Designing a nanobody against ribosomal protein bS20

An arginine projects from the helical binding site, offering both a positive charge and a long stem to pack against. It belongs to our target, the small ribosomal subunit protein bS20 from Nitrospirota.

Target: MPVVHKSTIRRARQSVKRHDRNRATLGALKSLVKKVQAAVAEKKIEDATVSLRQATSALGKAVTKGVMKPNTASRRIARLTLHVNSLSASRS

Starting nanobody: EVQLVESGGGLVQPGGSLTLSCAASGFISDILFEAWYRQAPGKKRELVAGIINGRIPTYMDSVKGRFTISRDNAKNSVYLQMNSLRAEDTAVYYCATTYIVGYPVFEVWGQGTLVTVSS

Folding the sequences together gives this model.
Amino acid sequence: MPVVHKSTIRRARQSVKRHDRNRATLGALKSLVKKVQAAVAEKKIEDATVSLRQATSALGKAVTKGVMKPNTASRRIARLTLHVNSLSASRS
Amino acid sequence: EVQLVESGGGLVQPGGSLTLSCAASGFISDILFEAWYRQAPGKKRELVAGIINGRIPTYMDSVKGRFTISRDNAKNSVYLQMNSLRAEDTAVYYCATTYIVGYPVFEVWGQGTLVTVSS
Repeated sequence: MPVVHKSTIRRARQSVKRHDRNRATLGALKSLVKKVQAAVAEKKIEDATVSLRQATSALGKAVTKGVMKPNTASRRIARLTLHVNSLSASRS
Repeated sequence: EVQLVESGGGLVQPGGSLTLSCAASGFISDILFEAWYRQAPGKKRELVAGIINGRIPTYMDSVKGRFTISRDNAKNSVYLQMNSLRAEDTAVYYCATTYIVGYPVFEVWGQGTLVTVSS
């Protein structure tokens, strides 16, 4: 086996750490999106509103970290907002 | 109740520029998403540009590098600077803002402003 230099090991550790953070970010985002959809399905307007705020913040963070393209995040926010708004419109 | 008023539409030649403005009446806090949409005749409304949490601008691919979305917090206004306009940019442009007061999510829309790009 070739000898691995200290700088190579440090770069490999940093790459793994970054990959794990990105996977956790996407996993947390997926969970928040599911919470919004579940709250809408259960017609829990308070829970849906709180989850939408959390999901919107998580989508913005994902864009900032380079984990998600900006256009993808904005389209997701628009769709989630429509779902949550269906609870308000039905109450009119 | 908040109202959005768009302005800045008009007739412009290809390659020209326009600045659309969206002024909000009243105080808006806890803004989630601010956006410009457009709808051309016979087409579905499409998201052109948006600002996530008042900080992160986003753009559809066909307008990237030509359009710039921004907000002025002091004037409670959102702008869309449109440069290098093309005939396919012809549409009615709508602004929309999503915000929270208490628990209902509010989504308000402007009445629209027409942009015509024609030689």

Every structure and binding outcome here is predicted rather than measured. Numbering is sequential along each chain, with no antibody scheme.

The arginine is target R53. At the start, binder D30 in the CDR1 loop forms a salt bridge with it, while binder L32 and I100 lie against it. CDR2 covers target G60, P70, S74 and I77, and CDR3 reaches target T49, L52, T81 and V84. Each round mutates the working design, the best so far.

1. Problem: In what direction, if any, would L32T with N53L move predicted binding? Solution: Downward. In CDR1, L32 rests on target L52 and R53, while N53 in CDR2 only grazes target T56 and S57. The variant cannot be placed reliably. Losing leucine's hydrophobic packing is a plausible cause, but either mutation could be responsible.

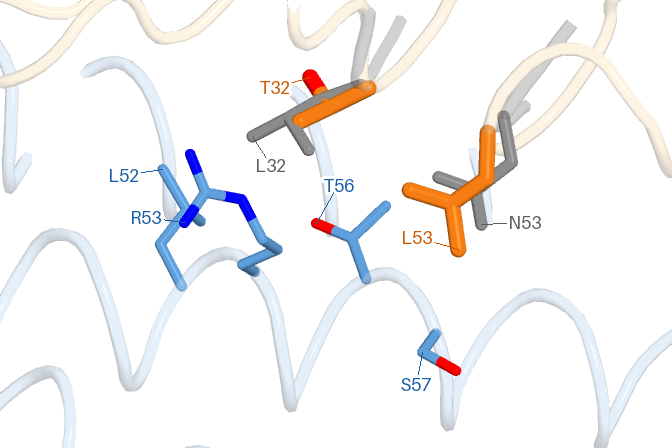
L32T and N53L beside target L52, R53, T56 and S57, with old side chains gray, new ones orange and target residues blue. Each close-up shows one of several predicted models, with close polar atoms joined by dashes; the description keeps to bonds found in a majority of the models.

2. Problem: Can you tell me whether the F33Y, Y103W variant loses or gains affinity? Solution: Neither gain nor loss is predicted. Tyrosine keeps the packing of binder F33 on target S74 and I77 and adds a hydrogen bond to that serine, which binder L47 leaves. In CDR3, tryptophan trades contact with target E46 and a backbone hydrogen bond to T49 for target I45, L87 and S88. These exchanges may cancel.

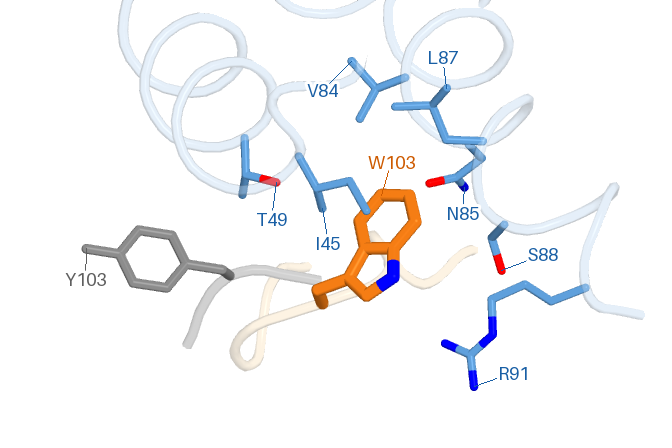
Y103W with target I45, T49, L87 and S88.

3. Problem: Would the F33K, T58F variant bind better or worse than the working design? Solution: About the same, as modelled. Lysine gives up aromatic packing but hydrogen-bonds to target S74. Phenylalanine in CDR2 loses threonine's bond to that serine and lies against target P70 and S74, so one mutation may compensate for the other.

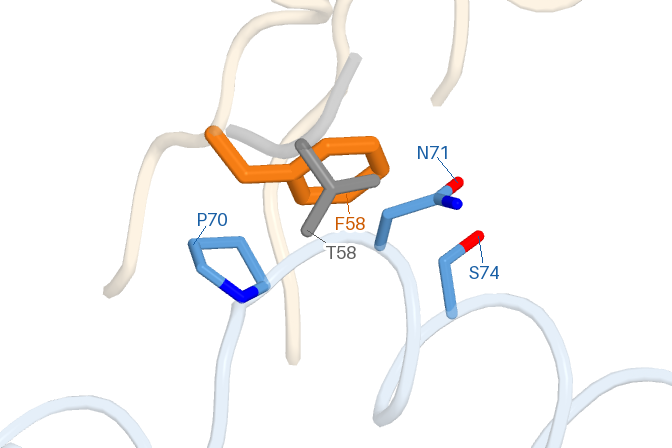
T58F with target P70, N71 and S74.

4. Problem: Which way, if at all, would P104R move predicted binding? Solution: Upward, and the mutation is carried forward. The CDR3 proline only brushes target S88, and arginine only brushes target T49 and S88. The contacts do not explain this gain.

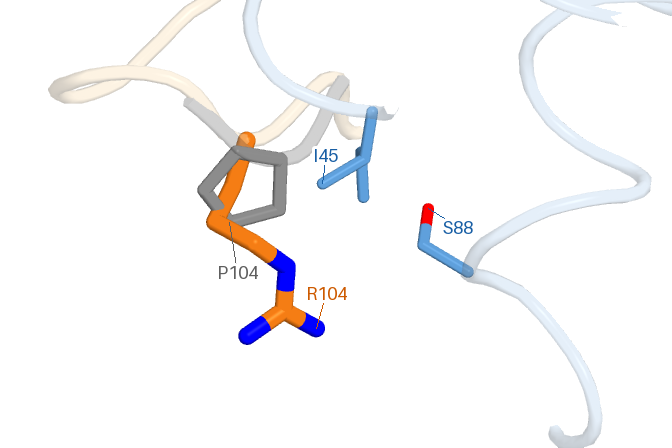
P104R with target I45 and S88.

5. Problem: Does I100D with Y103V lose or gain affinity? Solution: It is predicted to lose affinity. Binder I100 lies against target T49 and R53, while binder Y103 meets target E46 and V50. The variant has no dependable pose. Aspartate might seem a natural partner for arginine, but it probably sacrifices nonpolar packing, though its effect is not isolated here.

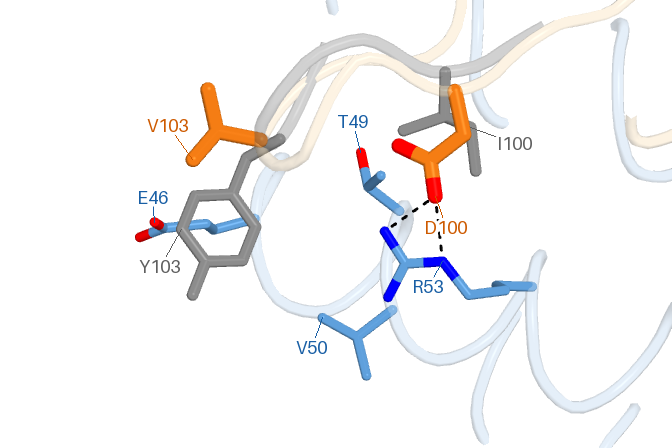
I100D and Y103V with target E46, T49, V50 and R53.

6. Problem: Would the I52L variant bind better or worse? Solution: Worse, by prediction. This CDR2 isoleucine sits on target A73 and I77; leucine keeps I77 but exchanges A73 for target G60. The two side chains are equal in size and both hydrophobic, so the position of the branch appears to matter.

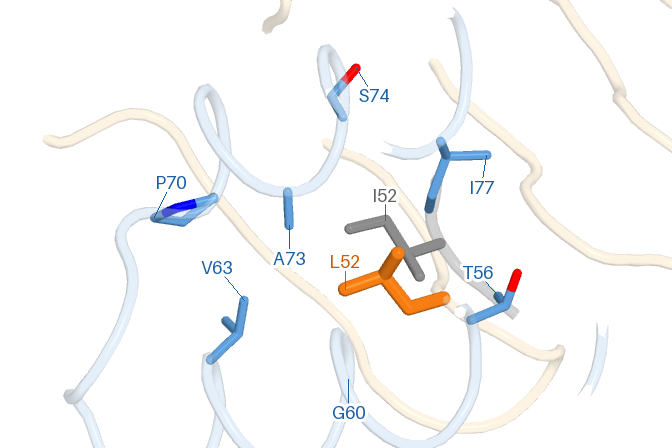
I52L with target G60, A73 and I77.

7. Problem: In what direction would I52T move computed binding? Solution: Downward. Threonine leaves target A73 and I77 for target T56. Being smaller and polar, it probably covers this hydrophobic patch less well. Together with the leucine result, this suggests a preference for isoleucine's particular shape.

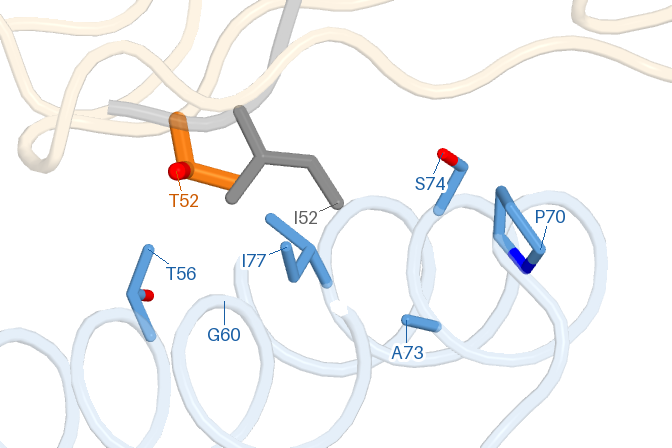
I52T with target T56, A73 and I77.

8. Problem: Who can say whether I100Y loses or gains affinity? Solution: It loses predicted affinity. Tyrosine keeps isoleucine's contacts with target T49 and R53 and even adds a hydrogen bond to the arginine. The contacts leave the loss unexplained, and they show that an extra bond need not improve a design.

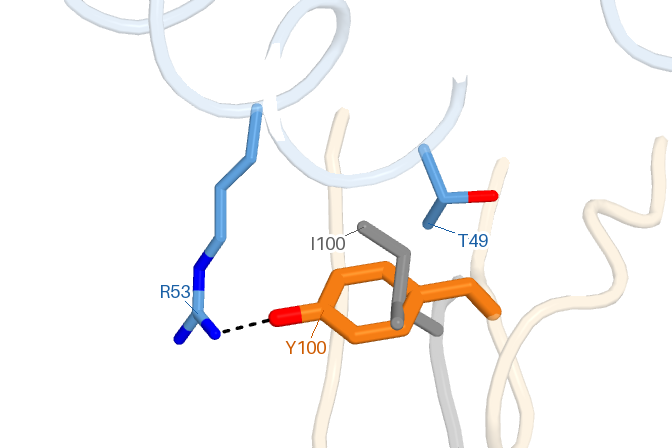
I100Y with target T49 and R53.

9. Problem: Would V105Y bind better or worse than the working design? Solution: Far worse, as predicted. This CDR3 valine nestles among target T49, L52 and V84, and with tyrosine no trustworthy pose emerges. The ring may be too bulky for the loop as it currently sits.

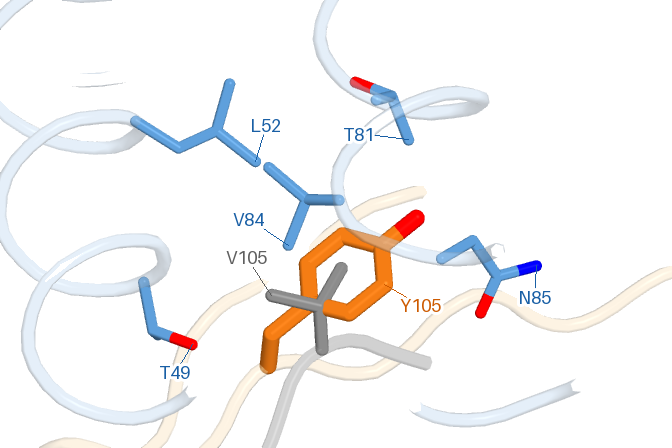
V105Y with target T49, L52, T81 and V84.

10. Problem: Where, if anywhere, would I56L move predicted binding? Solution: Nowhere; it stays put. In CDR2, isoleucine covers target G60 and V63. Leucine keeps only the glycine contact, while binder V105 picks up target N85. The site seems to tolerate a similar aliphatic side chain, and the working design is unchanged.

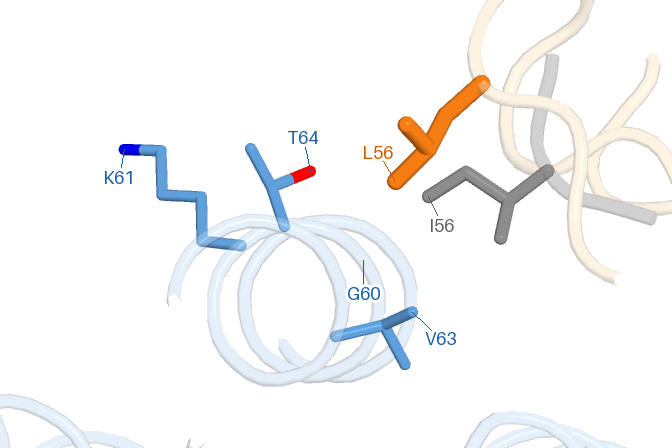
I56L with target G60, K61, V63 and T64.

11. Problem: Does I56F with I100Y lose or gain affinity? Solution: A loss is predicted. Phenylalanine keeps target G60 and swaps V63 for K61. Tyrosine hydrogen-bonds to target R53 but leaves T49. Since I100Y is unfavorable alone, we cannot pin the loss on phenylalanine.

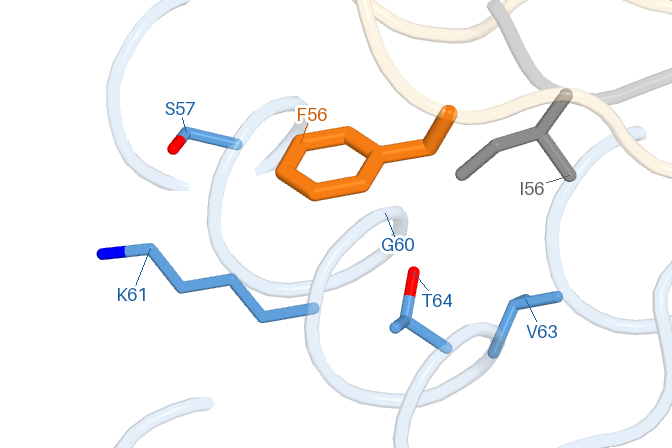
I56F with target G60, K61 and V63.

12. Problem: Would the P57L, Y103G variant bind better or worse? Solution: Better, by prediction, and both mutations join the working design. Binder position 57 only skims target P70 with either side chain. Glycine gives up tyrosine's packing on target E46 and V50 but preserves the backbone hydrogen bond to target T49. The ring thus seems dispensable, although the contacts do not reveal which mutation helps or why.

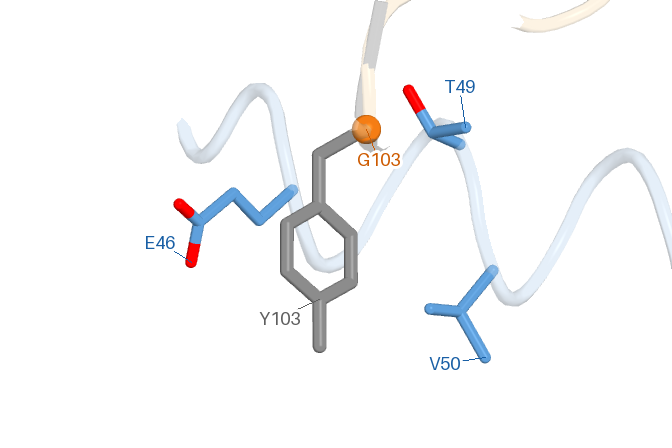
Y103G with target E46, T49 and V50.

13. Problem: In what direction would T58Q with E107Y move predicted binding? Solution: Steeply downward. Glutamine stays on target P70 but loses threonine's packing and hydrogen bond at target S74. Tyrosine in CDR3 keeps target T81 and adds A78. Binder Y37 gains a bond to target S74, but binder I52 and I56 lose target A73 and V63 respectively. Disturbed CDR2 packing may contribute, though neither mutation is isolated.

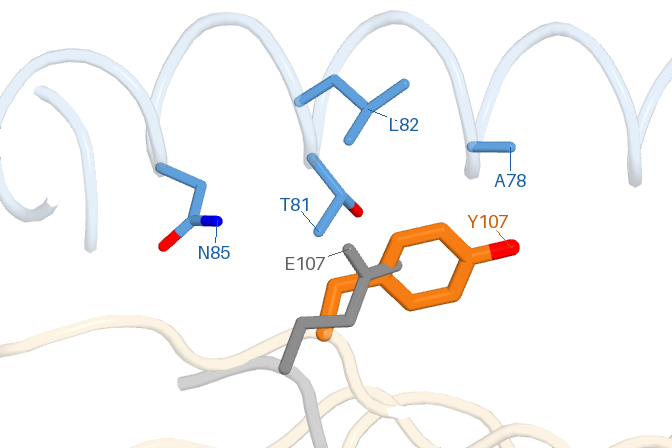
E107Y with target A78, T81, L82 and N85.

14. Problem: Can you tell me whether T58V with T98D loses or gains affinity? Solution: It loses a great deal of predicted affinity. Valine lacks the hydroxyl that binder T58 offers target S74, and aspartate puts a charge where binder T98 rests on target T81. Burying that charge could be costly, but with paired mutations and no reliable pose, this remains a guess.

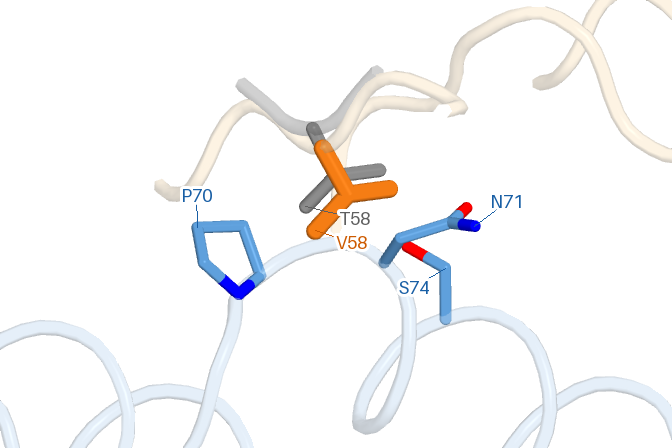
T58V with target P70, N71 and S74, the variant laid onto the earlier design's pose.

15. Problem: Would the T58I, F106H variant bind better or worse? Solution: Better, as modelled, and both mutations are kept. The pose shifts, and binder residue 58 leaves target P70 and S74 for G60 and V63, a nonpolar patch that plausibly suits isoleucine. Binder I31 gains a backbone hydrogen bond to target R53, and framework Y37 bonds to target S74, while packing on target A73 and R75 is lost. Binder F106 only grazes target N85, and histidine makes no lasting contact, though an indirect contribution remains possible.

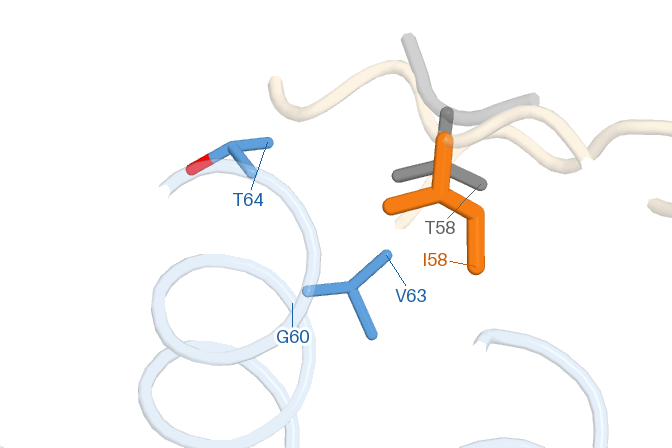
T58I with target G60, V63 and T64, the earlier binder laid onto the variant's pose.

16. Problem: Which way would I58T with G103S move computed binding? Solution: Downward. Threonine returns to target P70 and S74, the pose shifts again, and binder I31 and Y37 lose their hydrogen bonds. Serine, replacing a loosely engaged glycine, meets target E46 and makes a backbone bond to target T49. The reversal suggests that binder position 58 steers the pose, although serine may share responsibility.

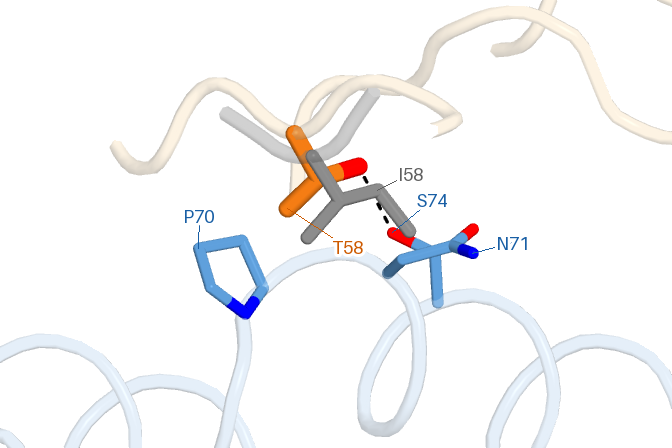
I58T with target P70, N71 and S74, the earlier binder laid onto the variant's pose.

17. Problem: Does R104L with V105L lose or gain affinity? Solution: The predicted loss is large. Binder L104 touches target S88 just as arginine does. Binder L105 retains target T81 and the backbone bond to N85, and adds packing on target L52, V84 and N85. These contacts do not account for the drop; removing the arginine that helps in round 4 may be part of it.

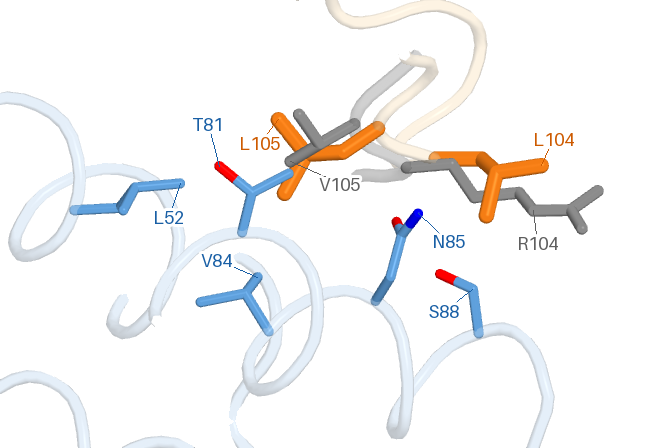
R104L and V105L with target L52, T81, V84, N85 and S88.

18. Problem: Would the D30G, F33Y variant bind better or worse? Solution: Neither; it is predicted to bind about the same. Glycine loses the salt bridge to target R53 but keeps the backbone hydrogen bond, and either ring at binder position 33 rests on target I77. The salt bridge therefore looks dispensable, unless tyrosine masks its loss.

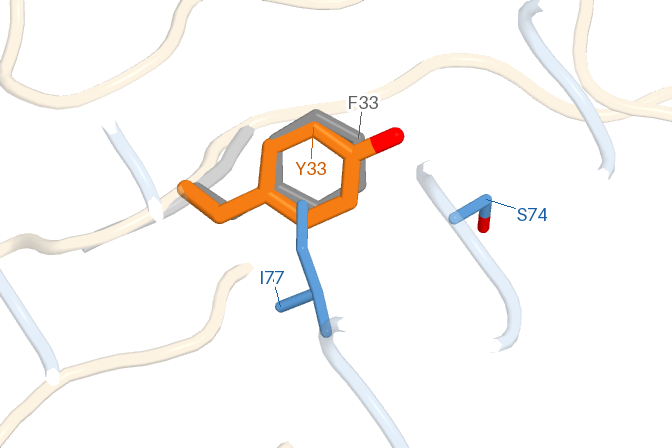
F33Y with target S74 and I77.

19. Problem: In what direction, if any, would G103Y with V105Y move predicted binding? Solution: It stays put. Where glycine makes only glancing contact, binder Y103 lies on target I45 and E46 and hydrogen-bonds to the glutamate. Binder Y105 keeps valine's contacts and adds target L52 and V84. However, binder L32 leaves target L52 and binder I100 leaves target T49, perhaps offsetting the gains. The shifted pose or altered neighbors may explain why Y105 is tolerated here but not in round 9.

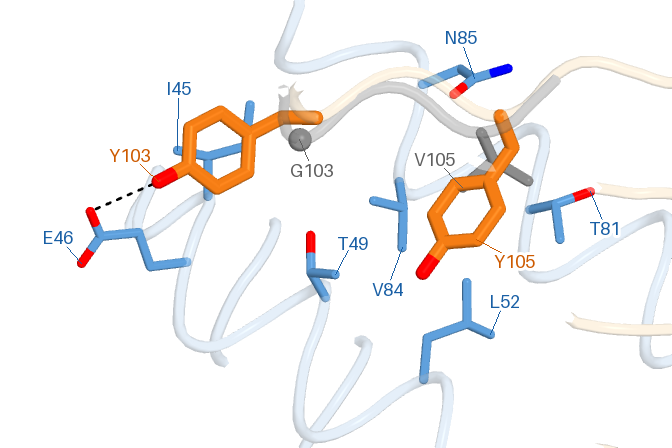
G103Y and V105Y with target I45, E46, L52, T81 and V84.

The best design overall comes from round 15 and carries P57L, T58I, Y103G, P104R and F106H. It is predicted to bind far better than the start, with a confidently modelled interface.

Final nanobody: EVQLVESGGGLVQPGGSLTLSCAASGFISDILFEAWYRQAPGKKRELVAGIINGRILIYMDSVKGRFTISRDNAKNSVYLQMNSLRAEDTAVYYCATTYIVGGRVHEVWGQGTLVTVSS

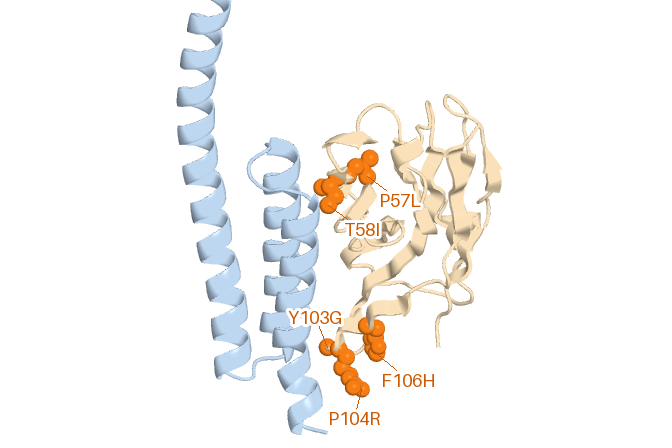
The whole final complex, with the target pale blue, the binder pale orange and side chains that differ from the start as orange spheres.

What, then, does this target want? The predictions favor hydrophobic side chains fitted to its helices: binder L32 on target L52, R53 and T56; an aromatic ring at binder position 33 on target I77; and binder I56 and I58 around target G60. They prefer isoleucine at binder positions 52 and 100 to the alternatives tried. Around this packing, target R53 takes hydrogen bonds from the CDR1 backbone and binder N53, and target S74 pairs with framework Y37.

Further along CDR3, the predictions favor arginine at 104, need no large side chain at 103, and make valine the safest choice at 105, against target T81 and N85. They caution against extra bulk at binder position 105, which is tolerated in only one setting. On the weaker evidence of paired mutations, they also discourage a small polar residue at binder position 32 and aspartate at 98 or 100. Added contacts alone are no guarantee of better predicted binding.